Interviewer: The target is a BPTI/Kunitz inhibitor domain-containing protein from Rhabditomorpha.

Its sequence is: MDGPAFTCPLPEGSGSQMIYRNKSQITFCKTESNDVCPIDYECIQALSPPYDENTPDGVCCPTRETSCAMPIADHKNDGGRLRRWGFNGHRCVAFSWNPERPSTANNFKTKLHCEYSCINDLGFL

The starting minibinder is: QKKGSFKEMRNFFRDFFKKHGLDKQFLKVFPNADDDDDEYDGAEVDLDFAQFMFQRMRKLISSKKVKKEFRRKFRKFLRKIKSQ

This is the structural model for those sequences.
């Protein structure tokens, strides 16, 4: 199985939803120039991008700090069946997620991923 | 989706960064790497967490040449993990 071509490094469903779009079109970016992503977004290199260095190699995804500040899309009363983790401003907490519903970037498969994203580097304690 | 362990991923980053003289940068992300009782060592790591960590480690590399080699080696590492 190959890695995803272009997605944000988030659980399946959430990763594709979080890609920045301008008028419904994905804004592809070059990680070496980092000049087209809007504020609160950063260019995330695809794991298996095109080999042509003149072709964009990434998509704009929410920054780590922005992802940790987004609301937790808790679907406990809306068909949530997958256990996920999100940062609530103080600690990483589990919630029930439905990948068929709108999501946010504050959505990690494991507590470890949430803590490495939101606690270890942000200084939120 | 195939998975590896946190220890396997950390060792990949350690080995690459050590080879390129980036030991201090590695320790910024993994300050407890020399601690035998790291609570995360057995934790499963999926593709999206591995990609997240790759992007974070990549930012610590200033050389464009080393960044290109890093991505190539990381893709190889992921293929190895997927085949397990």
């Amino acid at each position: 199985m190959d890695g995803p071509a272009f997605t944000c490094p988030l659980p399946e469903g959430s990763g594709s939803q979080m890609i920045y779009r301008n008028k419904s079109q994905i804004t592809f970016c070059k990680t070496e120039s980092n000049d087209v992503c809007p504020i609160d977004y950063e260019c995330i290199q695809a794991l298996s991008p095109p080999y042509d260095e003149n072709t964009p190699d990434g998509v704009c995804c929410p920054t780590r700090e922005t992802s940790c500040a987004m609301p937790i899309a808790d679907h406990k009363n809306d068909g949530g069946r997958l256990r996920r983790w999100g940062f609530n401003g103080h600690r990483c907490v589990a919630f029930s997620w439905n990948p068929e519903r709108p999501s946010t970037a504050n959505n990690f498969k494991t507590k470890l991923h949430c803590e490495y994203s939101c606690i270890n580097d942000l200084g939120f304690l | 989706q195939k998975k590896g362990s946190f220890k396997e991923m950390r060792n990949f980053f350690r080995d690459f960064f050590k080879k390129h003289g980036l030991d201090k940068q590695f320790l910024k992300v993994f300050p407890n790497a020399d601690d035998d009782d790291d609570e995360y060592d057995g934790a499963e790591v999926d593709l999206d967490f591995a990609q997240f960590m790759f992007q974070r480690m990549r930012k610590l590399i200033s050389s464009k040449k080393v960044k290109k080699e890093f991505r190539r080696k990381f893709r190889k590492f992921l293929r190895k993990i997927k085949s397990q």

All structures and binding changes here are computational predictions, not observations.

What do the binder replacements F49->Y, Q51->M and K64->Y do in the first round?

Designer: They are predicted to destabilize the complex greatly. In the starting design, our baseline, F49 on helix 3 nestles against target L112, H113 and Y116, while Q51 meets target P9 and L47. The variant cannot be placed reliably, so the cause is unclear.

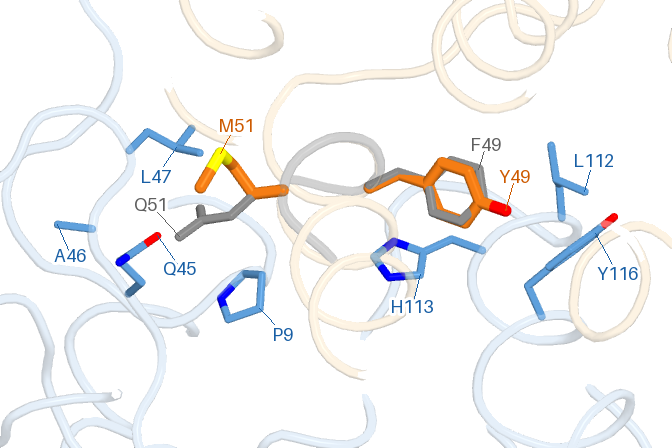
F49->Y and Q51->M overlaid on the earlier pose, with old side chains gray, new ones orange and target residues, including P9, L47, L112 and Y116, blue. Here and below, any dashes link polar atoms that lie close in one sampled model; only those that persist from model to model count as bonds in the text.

Interviewer: What about F49->Y with L47->F and K68->Q?

Designer: Again, strong destabilization is predicted. Binder L47 originally touches target P4, and K68 forms a salt bridge with target E53. The new pose is uncertain, but the recurrence of tyrosine at 49 suggests its hydroxyl fits poorly.

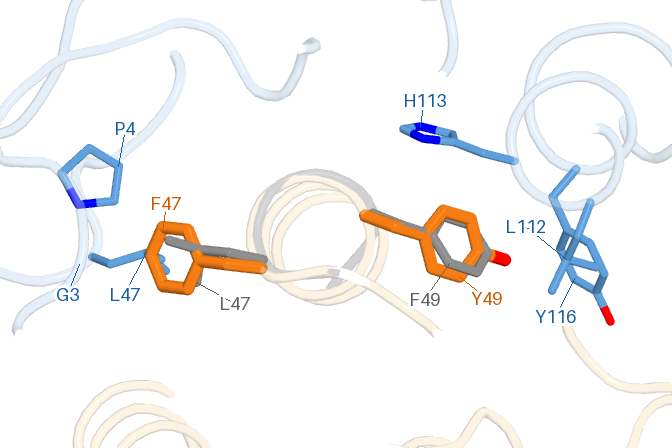
F49->Y and L47->F overlaid on the earlier pose, near target P4, L112, H113 and Y116.

Interviewer: And F30->D, R58->M and K68->R?

Designer: Predicted stability is about unchanged, so the baseline stays. Binder position 30 loses target Y116, and positions 58 and 68 lose their salt bridges to target E32 and E53. New contacts with target L122, G123 and L125 may compensate.

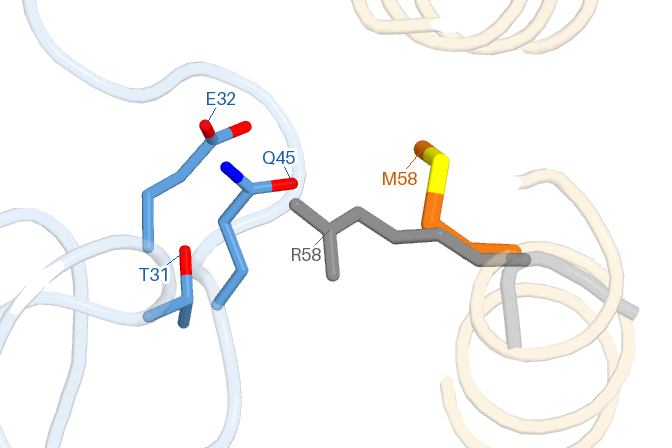
R58->M beside target T31, E32 and Q45.

Interviewer: How do Y40->R, D46->A and R75->I fare?

Designer: They are predicted to destabilize the complex. The binder's loop residue Y40 lies against target L112 and Y116 and hydrogen-bonds to E115, whereas arginine keeps only L112. Alanine at 46 also gives up most of the contact with target K109, which may contribute.

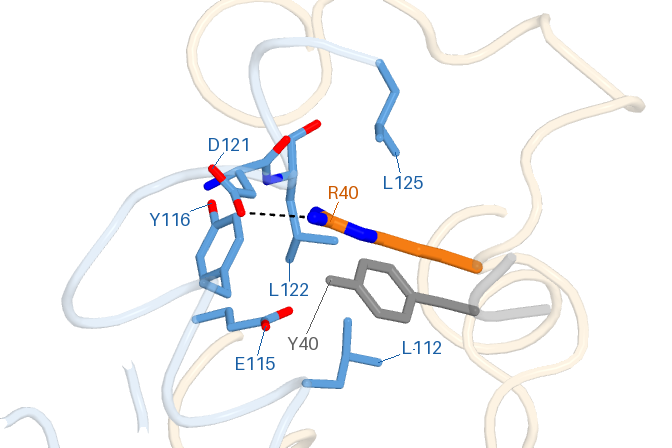
Y40->R beside target L112, E115 and Y116.

Interviewer: What happens with D46->E and F49->Q?

Designer: The complex is predicted to be far less stable, with no dependable pose. Glutamate keeps the charge at 46, but glutamine puts a polar amide where a ring met target L112, H113 and Y116, making it the likelier cause.

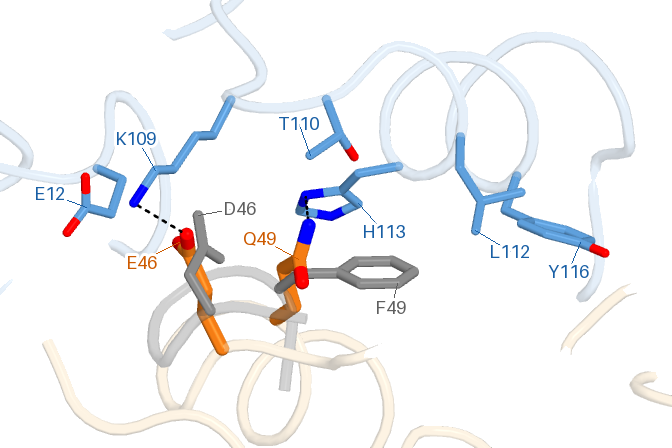
F49->Q and D46->E with target K109, L112, H113 and Y116.

Interviewer: And D46->G, D48->W and F52->L?

Designer: That round is predicted to destabilize the complex. Baseline D48 touches target L10, and F52 spans target P9, R64, H113 and S117. Leucine may fill that space less well, though the variant's placement is too uncertain to tell.

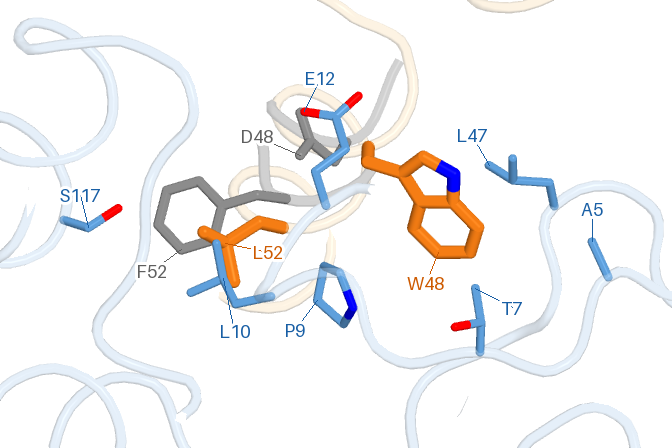
D48->W and F52->L with target P9, L10 and S117.

Interviewer: What do Y40->V and F49->K give?

Designer: A large predicted destabilization, without a trustworthy pose. Both replacements remove rings from target L112 and Y116, and burying lysine's charge against that hydrophobic surface would probably be costly.

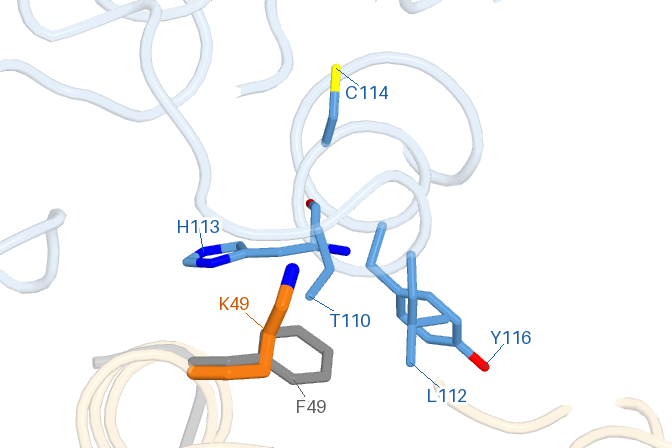
F49->K overlaid on the earlier pose, near target L112, H113 and Y116.

Interviewer: How about Y40->K with R71->H?

Designer: Modelled stability holds about level, and neither is kept. Lysine retains only target L112, and binder F74 loses target L47. Histidine, on helix 4, preserves arginine's contacts with target Q45 and P49 and adds a hydrogen bond to Q45, perhaps offsetting those losses.

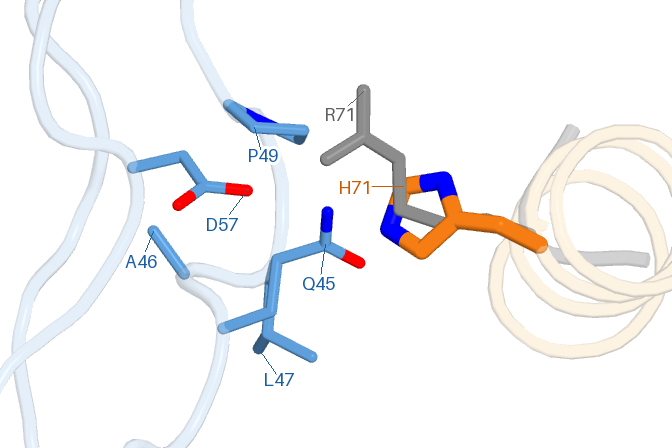
R71->H beside target Q45 and P49.

Interviewer: And F52->Y, K68->E and F74->L?

Designer: They are predicted to leave stability much the same. Tyrosine keeps target H113 and S117 but loses P9 and R64, the bridge to target E53 disappears, and leucine only grazes target L47. Binder R71 gains a hydrogen bond to that residue's backbone, but the contacts don't fully explain the tolerance.

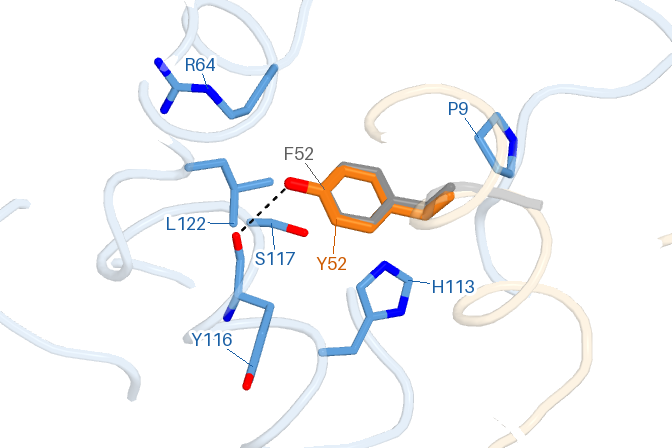
F52->Y among target P9, R64, H113 and S117.

Interviewer: What comes of F49->Y, Q55->K and K68->Q?

Designer: They are predicted to destabilize the complex severely. Baseline Q55 rests on target I44 and hydrogen-bonds to the backbone of Q45, while the variant's contacts are uncertain. Every round replacing binder F49 has fared badly, though none changes it alone.

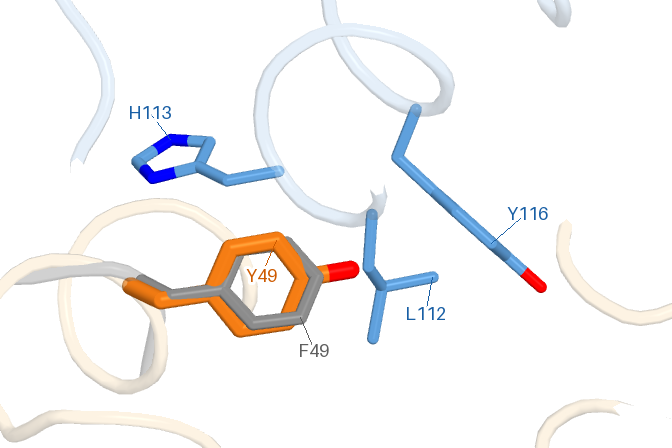
F49->Y overlaid on the earlier pose, beside target L112, H113 and Y116.

Interviewer: What about D46->W, K64->R and K82->A?

Designer: Predicted stability falls sharply. The original residues touch target K109, E32 and M1, respectively. Bulky tryptophan might crowd the binder's loop, but without a reliable pose that is conjecture.

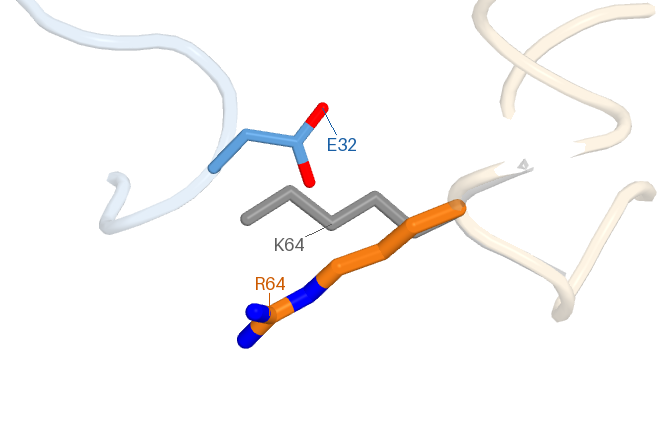
Binder K64->R overlaid on the earlier pose, near target E32.

Interviewer: And Y40->L, Q55->N and R75->L?

Designer: These are predicted to stabilize the complex greatly, and all enter the baseline. Arginine at 75 only brushed target L47, whereas leucine settles against it, a plausible hydrophobic match. The shorter asparagine keeps target I44 and the backbone hydrogen bond while adding packing against Q45. Leucine at 40 retains only target L112, but binder K28 and V29 gain contacts with target Y116, N120 and D121. No replacement can take sole credit.

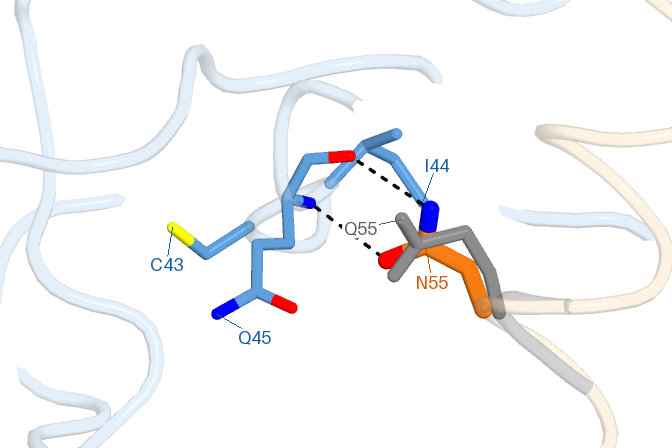
Q55->N beside target C43, I44 and Q45.

Interviewer: From that baseline, what do L40->Y and R71->H do?

Designer: Further stabilization is predicted, and both are carried forward. The restored tyrosine regains its hydrogen bond to target E115, which leucine's side chain cannot make. Histidine keeps target Q45 and adds Y51, and binder Q51 reaches target I44. Together these apparently outweigh the lost hydrogen bond from binder R58 to target T31.

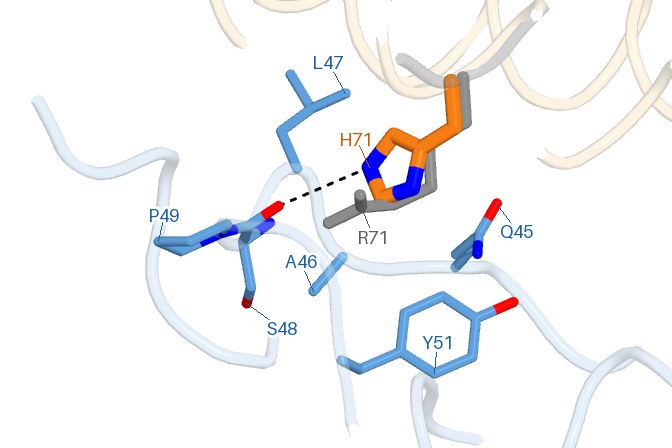
R71->H beside target Q45, P49 and Y51.

Interviewer: How do D48->W, H71->V and L75->Y compare?

Designer: They are predicted to destabilize the complex. Tryptophan adds a hydrogen bond to the target backbone at L10, and tyrosine does so at A46 and S48. However, valine loses target Y51, and on helix 3, Q51, F54 and R56 lose contacts with target I44, L47 and N120. The larger rings may gain their contacts at that helix's expense.

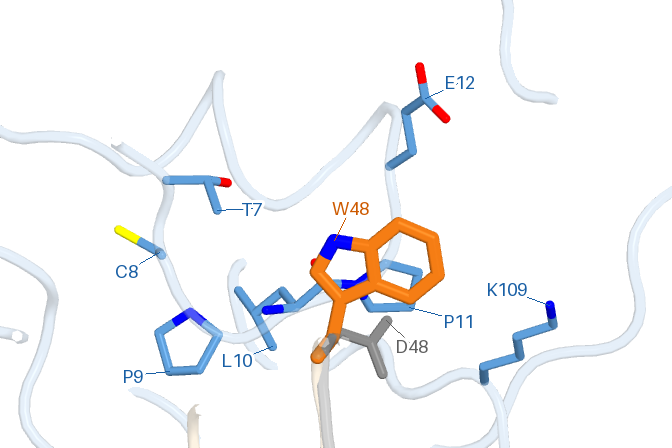
D48->W beside target P9, L10, P11 and E12.

Interviewer: And F54->Y, K64->R and F74->Q?

Designer: A steep loss of stability is predicted. Both phenylalanines lean on target L47 in the baseline. Tyrosine makes no lasting contact, and glutamine only skims target Q45 and A46, so the more polar side chains probably undo a hydrophobic cluster. The binder's new R64 also loses lysine's contact with target E32.

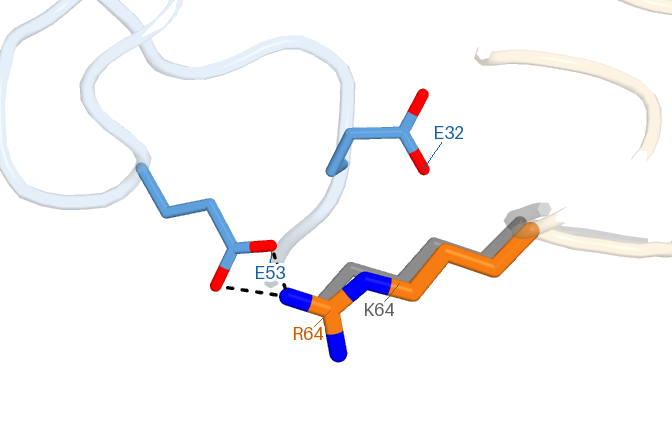
Binder K64->R with target E32 and E53.

Interviewer: What about R58->E and K68->R?

Designer: The pair is predicted to destabilize the complex greatly. Binder R58 touches target T31 and hydrogen-bonds to Q45, while glutamate scarcely reaches either and may be repelled by nearby target E32. Arginine at 68 loses the bridge to target E53 despite keeping its charge. Since the earlier round containing K68->R and R58->M was neutral, the charge reversal is the stronger suspect, although the baseline differed.

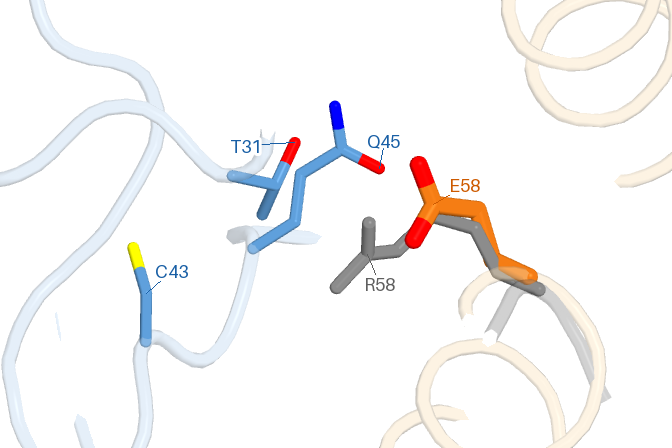
R58->E beside target T31, C43 and Q45.

Interviewer: Which design is best overall?

Designer: The one carrying Q55->N, R71->H and R75->L, with Y40 restored. It is predicted to form a far more stable complex than the starting design, with a confidently modelled interface.

Its sequence is: QKKGSFKEMRNFFRDFFKKHGLDKQFLKVFPNADDDDDEYDGAEVDLDFAQFMFNRMRKLISSKKVKKEFHRKFLKFLRKIKSQ

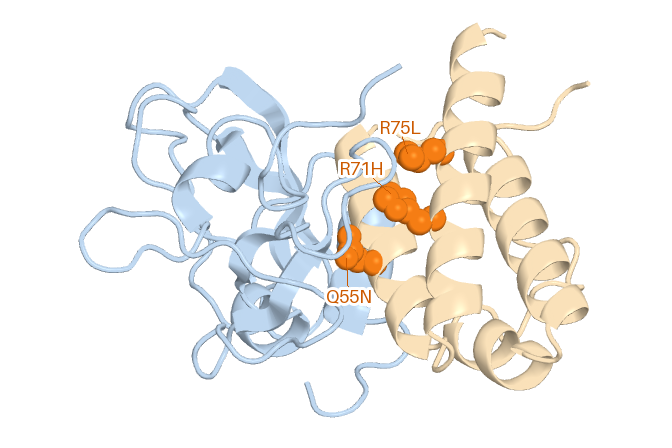
The whole final complex, with the target pale blue, the binder pale orange and the changed side chains N55, H71 and L75 as orange spheres.

Interviewer: What does this target want from a binder?

Designer: The predictions favor hydrophobic cover for two patches. Target L112, H113 and Y116 take the binder's aromatic F49 and F52, with Y40 alongside hydrogen-bonding to target E115. Target L47 takes F54, F74 and L75. Around target Q45, they favor compact polar side chains, N55 and H71. Toward the edges, they favor positive ones: R58, plus K59, K64 and K68 facing target E42, E32 and E53.

Because the replacements come in groups, each preference is an inference. Still, the predictions argue against added polarity at binder positions 49 and 54, glutamine at 74, negative charge at 58, and bulky rings at 48 and 75 that come with lost contacts along helix 3.